Biochemist: The target is FMP46, a putative mitochondrial redox protein from Eremothecium, or possibly one domain of it.

Its sequence: MSLLRTLQMQPRVITVFAEHANVGAASEILGALKTASGPKCKVQVSTMFPTLEQLIYMSEINRTAVAAQVPRLSELLQKPSFSEEFSSPLAQCTQDGVWRSQGGLWVDWEKRLLGADGQSVHELLGSSTMTID

The starting antibody Fv, numbered sequentially along each chain: VH: QVQLKESGPGLVAPSQSLSITCTVSGFSLSDHQMHWVRQPPGKGLEWLGVIRIFDFIDYNSALMSRLSINRDNSKSQVFLKLNSLQTDDTAIYYCARGTLSDIGALHYWGQGTLVTVSA VL: DIQMTQSPASLSASVGETVTITCRASENIYDFLAWYQHKQGKSPQLLVYNANNLAEGVPSRFSGSGSGTQFSLKINSLQPEDFGSYYCQHDLRFPYTFGGGTKLEIK

Modelled complex:
Amino acid sequence: MSLLRTLQMQPRVITVFAEHANVGAASEILGALKTASGPKCKVQVSTMFPTLEQLIYMSEINRTAVAAQVPRLSELLQKPSFSEEFSSPLAQCTQDGVWRSQGGLWVDWEKRLLGADGQSVHELLGSSTMTID
Amino acid sequence: QVQLKESGPGLVAPSQSLSITCTVSGFSLSDHQMHWVRQPPGKGLEWLGVIRIFDFIDYNSALMSRLSINRDNSKSQVFLKLNSLQTDDTAIYYCARGTLSDIGALHYWGQGTLVTVSA
Amino acid sequence: DIQMTQSPASLSASVGETVTITCRASENIYDFLAWYQHKQGKSPQLLVYNANNLAEGVPSRFSGSGSGTQFSLKINSLQPEDFGSYYCQHDLRFPYTFGGGTKLEIK
């Protein structure tokens, strides 16, 4: 653990974007995060579509995963930040065809890691957060 | 206004290294991905690599053992180093950048700098 | 890595004709595809991004289409300045790759 994180006494935040936390990919992601993220991480669930700034940053991290979960991603990235899709309920985004139903995305903002399933949590966080021994 | 300019050695001998500097102006270098592309004479464009936000780096798979990319945000400079030069590394080398809403398409290009690898 | 297969490799056409260049990706790249024009002695110029968006300053006779794995660049009413080389490039994930290029020559 870096000295700066210890001195700041703040947790690293991982956000899970999902319409519902207890079904589909979100359930698998949240389960994997309980074992992989460690005690220094706070896991937050968002049932709201990302802001434009978040979507841009997420797309820079892992465009493949975001494009698979967000239909019409390239069109959304061109829209003004005040467009109604941004920060709107994911249930509505599913109905509008800009969010895949029962899908999810997880983002570790500090480490710049992003995936769409539980397997990606193990692959990306497991390799970067090495268990002690 | 966005400007990019490459500066390189011109002529370099085989087995040595080349170093090219891309000097930028009109934007904050730390907020953008910066890409390198080359074109050998009479051949097509070849993407070489990118330095991303927070200095994450990705390379062309065929060249990654010989490439390194770095930057100095305070000097507005991005650096390309290619080791173990061969004559087929002769090319015009370009730096390039996207936009915030379209970071992968290369909207801005430098003028290019020719590097000739010859004995 | 994602492979970009571009065809034809060369094309001869007359001023005023309409030509189409195609590009195929080895896997789904959605619409994350760009087209560039490259004339010898000049820097490459972006023509189209995200498959069908015309870059600023590019004449409306250029248009892009396609999604998934199959893409096209169409040039209507060719002008003398349109002769040169054309490249597609995907930008879905690193490493990015260019197609092999299409040399457009005056007939």
């Amino acid at each position: 653990m870096s000295l700066l994180r210890t001195l700041q006494m703040q947790p690293r935040v991982i956000t899970v974007f999902a319409e519902h936390a207890n079904v589909g990919a979100a359930s698998e992601i949240l389960g994997a995060l309980k074992t992989a993220s460690g005690p220094k991480c706070k896991v937050q669930v968002s049932t709201m579509f990302p802001t434009l700034e978040q979507l841009i940053y997420m797309s820079e991290i892992n465009r493949t995963a975001v494009a698979a979960q967000v239909p019409r991603l390239s069109e959304l990235l061109q829209k003004p930040s005040f467009s109604e899709e941004f920060s709107s309920p994911l249930a509505q985004c599913t109905q509008d065809g800009v969010w895949r139903s029962q899908g999810g995305l997880w983002v570790d903002w500090e480490k710049r890691l992003l995936g769409a399933d539980g397997q990606s949590v193990h692959e990306l966080l497991g390799s970067s957060t090495m268990t002690i021994d | 206004q966005v400007q990019l300019k490459e500066s390189g050695p011109g002529l370099v001998a085989p087995s040595q290294s080349l170093s090219i500097t891309c000097t930028v102006s009109g934007f904050s270098l730390s907020d953008h991905q910066m890409h390198w592309v080359r074109q050998p004479p009479g051949k097509g464009l070849e993407w070489l690599g990118v330095i991303r936000i927070f200095d994450f780096i990705d390379y062309n798979s065929a060249l990654m053992s010989r490439l390194s990319i770095n930057r100095d945000n305070s000097k507005s400079q991005v650096f390309l180093k290619l080791n173990s030069l061969q004559t087929d590394d002769t090319a015009i080398y370009y730096c390039a950048r996207g936009t915030l809403s379209d970071i992968g398409a290369l909207h801005y290009w430098g003028q290019g700098t020719l590097v000739t690898v010859s004995a | 890595d994602i492979q970009m297969t571009q065809s034809p490799a060369s094309l001869s056409a007359s001023v005023g004709e309409t030509v189409t260049i195609t590009c195929r990706a080895s896997e789904n790249i959605y619409d994350f595809l760009a087209w560039y024009q490259h004339k010898q002695g000049k820097s490459p110029q972006l023509l189209v991004y995200n498959a069908n968006n015309l870059a600023e300053g590019v004449p409306s006779r250029f248009s892009g289409s396609g999604s998934g794995t199959q893409f096209s660049l169409k040039i209507n009413s060719l002008q003398p300045e349109d002769f040169g080389s054309y490249y597609c490039q995907h930008d879905l994930r690193f490493p990015y790759t260019f197609g092999g290029g299409t040399k457009l020559e005056i007939k």

Where is the site?

Structural biologist: It is a mostly helical surface spanning target E53 to Q78, plus R112 on a strand. All structures and effects here come from computational prediction, not measurement.

Biochemist: What happens with heavy-chain R52N, L100M and G104Q?

Structural biologist: R52 forms a salt bridge with target E60 and hydrogen-bonds to the E60 and I61 backbone, near target R112. L100 grazes target I56, and G104 target R63. The design is predicted to weaken binding sharply, with no reliable pose. Asparagine is short and neutral, so losing the salt bridge is a plausible cause.

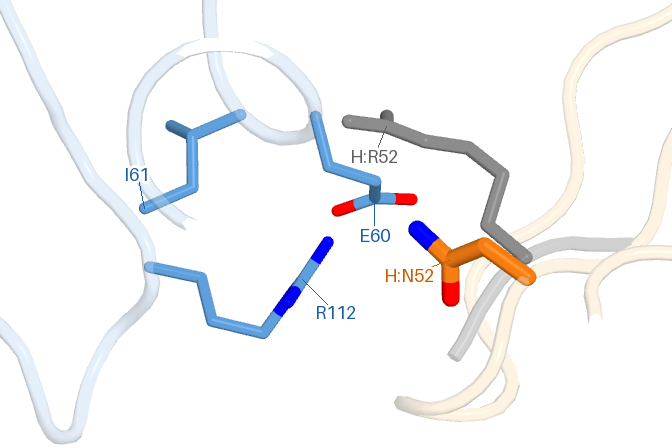
Heavy-chain R52N is overlaid on the starting pose near target E60, I61 and R112, with the old side chain gray, the new one orange and target residues blue. Dashes in these pictures mark polar contacts in a single prediction; the discussion ignores those that don't recur across predictions.

Biochemist: And heavy-chain I103W with light-chain L92D?

Structural biologist: I103 rests against target E60, and L92 against target R63. This pair is predicted to be very damaging, and the placement becomes uncertain. Aspartate might seem a partner for arginine, but it gives up leucine's nonpolar surface; tryptophan may also be too bulky.

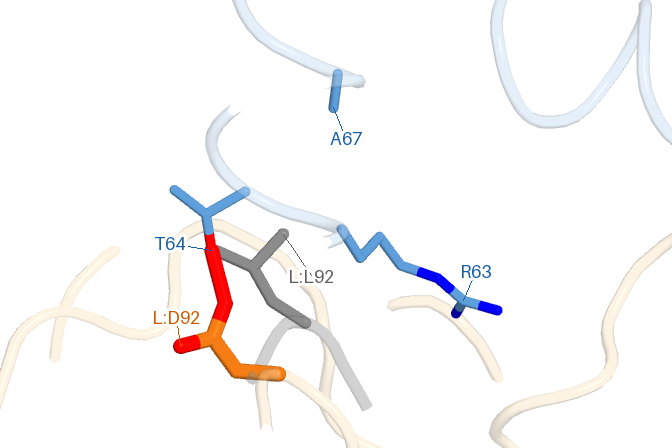
Light-chain L92D is shown with target R63, T64 and A67.

Biochemist: What about light-chain Y49G and R93I?

Structural biologist: Y49, in the framework, brushes target Q78, while R93 brushes target T64. Together the mutations are predicted to diminish binding greatly, leaving no dependable pose. Such light contacts don't explain that, though removing a framework ring could unsettle nearby loops.

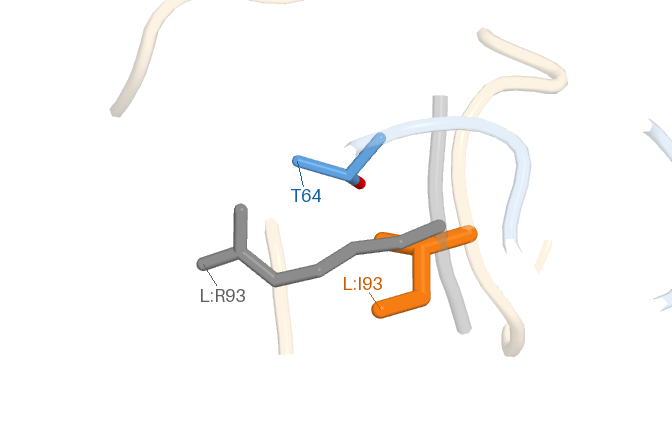
Light-chain R93I is shown beside target T64.

Biochemist: Suppose heavy-chain CDR-H3 takes I103L and G104E?

Structural biologist: These are the positions against target E60 and just touching target R63. Binding is predicted to weaken severely, and the complex is poorly defined. The added glutamate could be repelled by target E60, or leucine's different branching may fit badly.

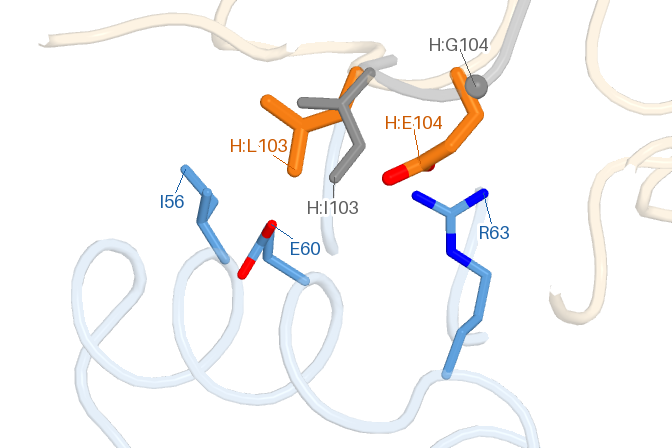
Heavy-chain I103L and G104E are overlaid on the starting pose near target I56, E60 and R63.

Biochemist: How does heavy-chain R52P fare with light-chain D31Y?

Structural biologist: R52 pairs with target E60, and D31 hydrogen-bonds to target S74. The combination is predicted to be highly damaging, with no settled pose. Proline cannot form the salt bridge and may distort CDR-H2, while tyrosine is probably too long to reproduce aspartate's bond.

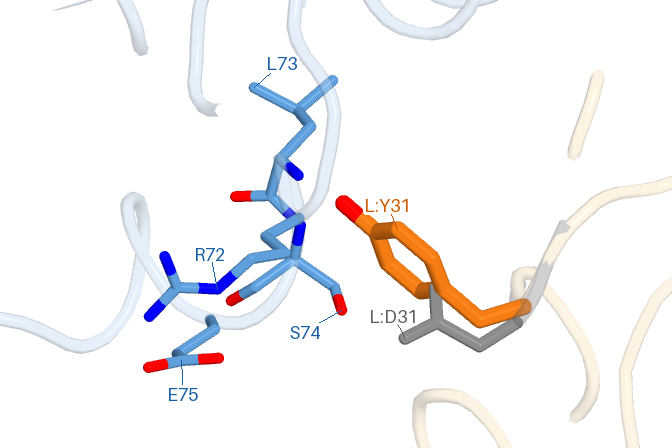
Light-chain D31Y is overlaid on the starting pose beside target R72, L73, S74 and E75.

Biochemist: What of heavy-chain S101Y with light-chain Y49H and L92F?

Structural biologist: S101 lies against target Q78, which Y49 skims, and L92 lies against target R63. The three are predicted to diminish binding steeply, and no trustworthy arrangement emerges. Rigid rings at 101 and 92 may crowd the helices.

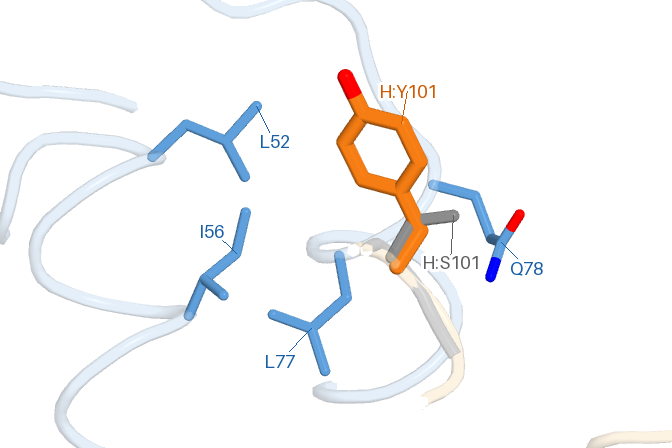
Heavy-chain S101Y is overlaid on the starting pose near target L52, I56, L77 and Q78.

Biochemist: And heavy-chain F54E with light-chain D31H and F32T?

Structural biologist: F54 packs against target Y57 and R112, D31 bonds to target S74, and F32 covers target R63, L73 and S74. This design is predicted to weaken binding greatly. The antibody adopts a different pose, where none of the new residues holds a steady contact. Losing two aromatic faces probably removes much of the packing.

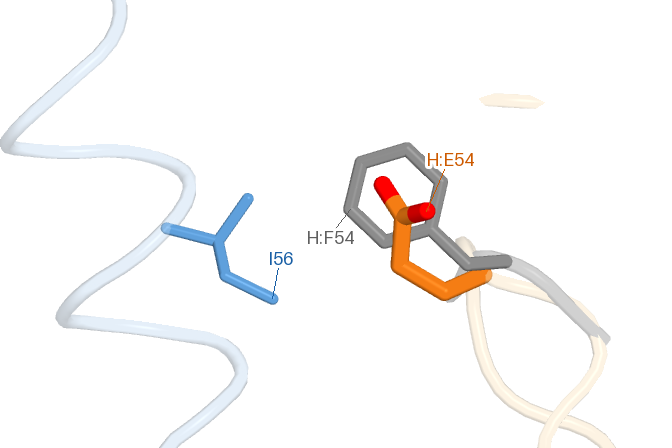
Heavy-chain F54E is shown near target I56, with the old binder overlaid on the new pose.

Biochemist: What follows from heavy-chain G104A with light-chain D31R and D91E?

Structural biologist: G104 skims target R63, and D31 bonds to target S74. D91 holds R63 through a salt bridge and a backbone hydrogen bond. The set is predicted to be severely damaging, without a credible pose. Reversing the charge at 31 near target R72 may be unfavorable, and glutamate's extra length could disturb the fit around R63.

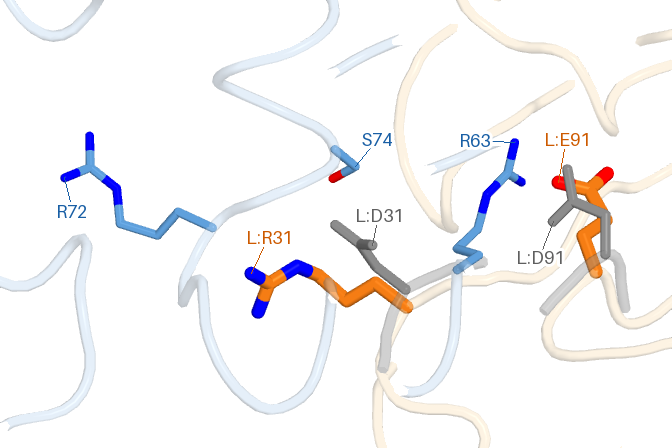
Light-chain D31R and D91E are overlaid on the starting pose near target R63, R72 and S74.

Biochemist: How about heavy-chain S101R with light-chain L92I?

Structural biologist: Serine contacts target Q78, and leucine target R63. The pair is predicted to strengthen binding, so this design becomes the current lead. R101 hydrogen-bonds to the backbone of target L77, Q78 and K79, while I92 packs against both R63 and T64. Arginine's reach and multiple donors seem to suit the carbonyls at a helix end, though either mutation could supply the gain.

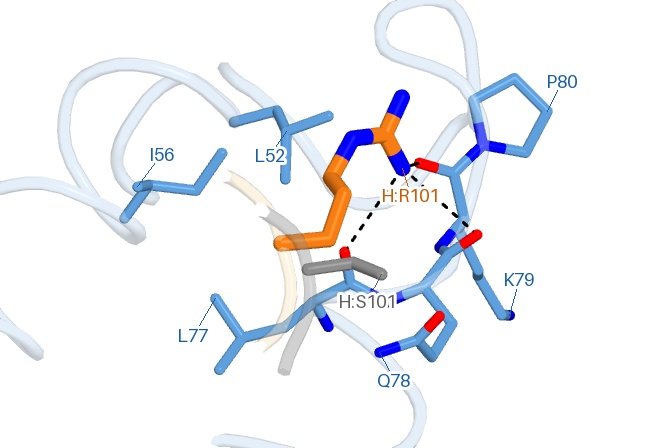
Heavy-chain S101R is shown with target L52, I56 and L77 to P80.

Biochemist: On that lead, what do heavy-chain R101K and light-chain R93I do?

Structural biologist: R101 makes those backbone bonds, and R93 only grazes target T64. The mutations are predicted to diminish binding, so the current lead stands. K101 merely rests on target L77, I93 still grazes T64, and heavy-chain F54 loses a contact with target L4. Lysine keeps the charge but not the bonds, suggesting that arginine's geometry matters, although I93 may contribute.

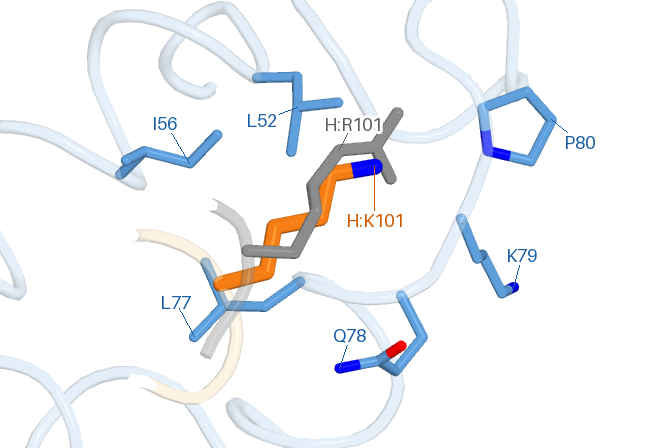
Heavy-chain R101K is shown with target L52, I56 and L77 to P80.

Biochemist: And heavy-chain R52M with light-chain F32V?

Structural biologist: R52 binds the side chain and backbone of target E60, while F32 spans target R63, L73 and S74. Binding is predicted to weaken drastically, and the pose is unresolved. Methionine has length but no charge, and valine probably cannot cover what the ring does.

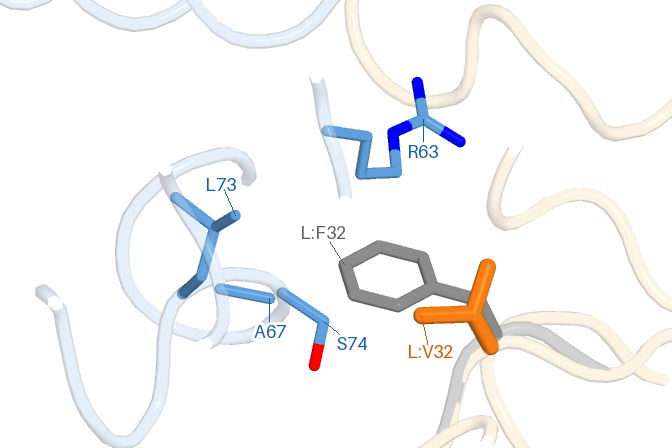
Light-chain F32V is overlaid on the lead's pose near target R63, A67, L73 and S74.

Biochemist: What about heavy-chain D102V and G104L with light-chain R93Q?

Structural biologist: Each old residue makes only glancing contact: D102 with target Q78, G104 with target R63, and R93 with target T64. The combination is predicted to be advantageous and becomes the current lead. The pose shifts, V102 packs against target I56, E60 and L77, and Q93 hydrogen-bonds to T64. L104 has no stable contact.

Heavy-chain F54 gains a backbone bond to target R112, heavy-chain Q33 loses its bond to E60, and heavy-chain R52 now lies near R63 instead of R112. Valine plausibly suits the nonpolar I56 and L77 better than aspartate, but the mutations' contributions cannot be separated.

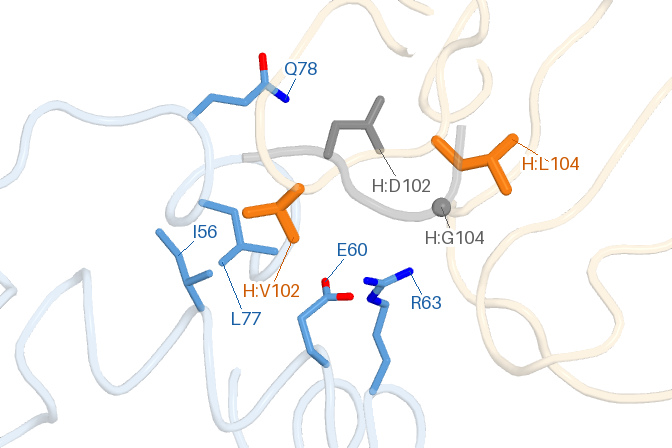
Heavy-chain D102V and G104L are shown with target I56, E60, R63, L77 and Q78.

Biochemist: What if heavy-chain V102Y comes with light-chain F32Y?

Structural biologist: V102 sits against target I56, E60 and L77, and F32 against target R63, L73 and S74. These mutations are predicted to be very damaging, with no convincing placement. Tyrosine may overfill the space at 102, or the added hydroxyl at 32 may lack room.

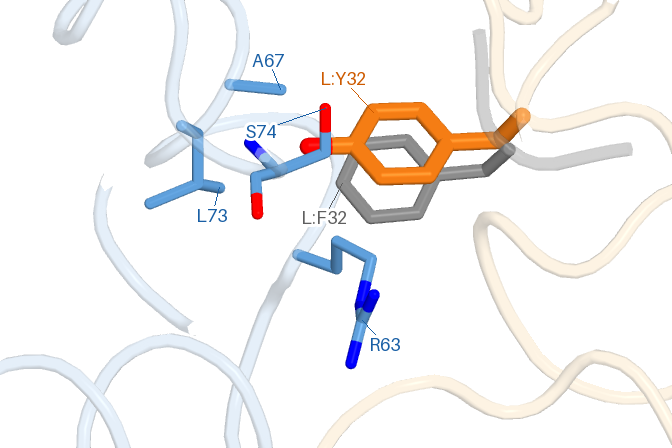
Light-chain F32Y is shown with target R63, A67, L73 and S74.

Biochemist: And heavy-chain T99L with I103V?

Structural biologist: T99 has no lasting target contact, and I103 now just brushes target S74 and Q78. The pair is predicted to boost binding, giving a new current lead. V103 packs against Q78, as does heavy-chain V102, and heavy-chain I53 and F54 gain contact with target E60. Light-chain D91 loses its salt bridge with target R63. The smaller valine may let the loop settle closer; L99 makes no steady contact, so any effect from it is probably indirect.

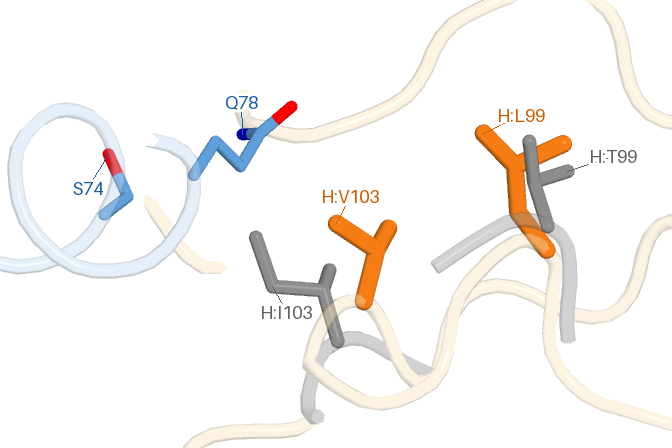
Heavy-chain I103V and T99L are shown with target S74 and Q78.

Biochemist: What do light-chain D31I, D91S and Q93R do?

Structural biologist: D31 bonds to target S74, D91 through its backbone to target R63, and Q93 to the side chain and backbone of target T64. The trio is predicted to weaken binding heavily, with no reliable pose, and the current lead stays. Isoleucine cannot make the S74 bond, and removing two acids while adding arginine may be unfavorable near R63.

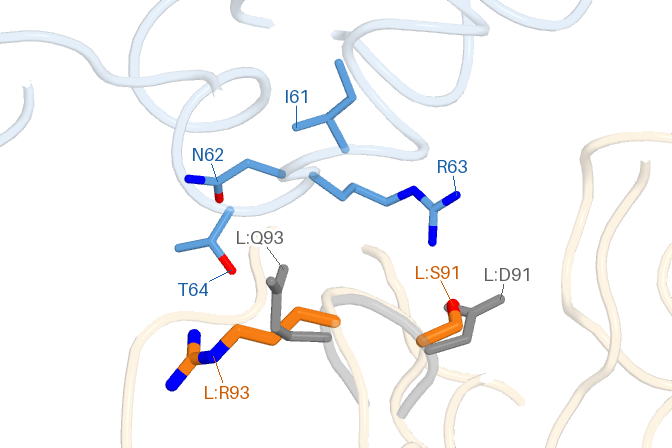
Light-chain Q93R and D91S are overlaid on the lead's pose near target I61, N62, R63 and T64.

Biochemist: Which design is best overall?

Structural biologist: The one carrying heavy-chain T99L, S101R, D102V, I103V and G104L with light-chain L92I and R93Q. It is predicted to strengthen binding greatly over the start, with a confidently modelled interface.

Its sequence: VH: QVQLKESGPGLVAPSQSLSITCTVSGFSLSDHQMHWVRQPPGKGLEWLGVIRIFDFIDYNSALMSRLSINRDNSKSQVFLKLNSLQTDDTAIYYCARGLLRVVLALHYWGQGTLVTVSA VL: DIQMTQSPASLSASVGETVTITCRASENIYDFLAWYQHKQGKSPQLLVYNANNLAEGVPSRFSGSGSGTQFSLKINSLQPEDFGSYYCQHDIQFPYTFGGGTKLEIK

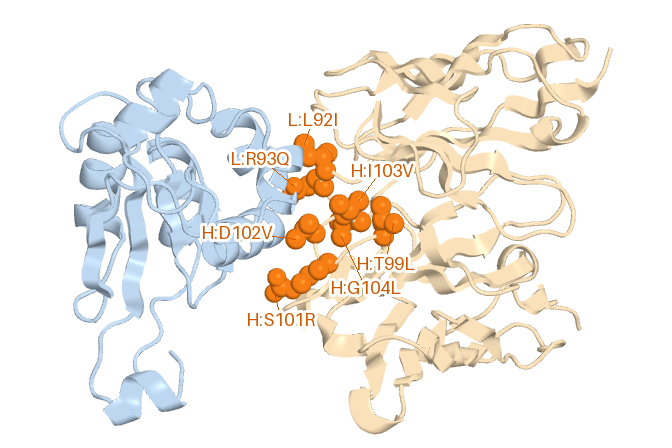
The final complex shows the target in pale blue, the binder in pale orange and side chains that differ from the start as orange spheres.

Biochemist: So what does this target want from a binder?

Structural biologist: On the heavy chain, the predictions favor arginine at 52 for target E60, and aromatic F54 and F56 over the region around target Y57 and R112. They favor arginine at 101, which in the best design forms a salt bridge with target E53, and compact nonpolar residues at 102 and 103 against the target's I56, L77 and Q78 patch.

On the light chain, they favor Y30 over target A67 and A68, D31 bonding to target S74, F32 across target R63, L73 and S74, and N50 bonding to target Q78. D91, aliphatic I92 and neutral, polar Q93 engage target R63 and T64.

They disfavor replacing heavy-chain R52 or light-chain D31, F32 or D91, and putting rings at heavy-chain 101 to 103 or light-chain 92. Because every design changes several residues at once, these preferences remain inferences.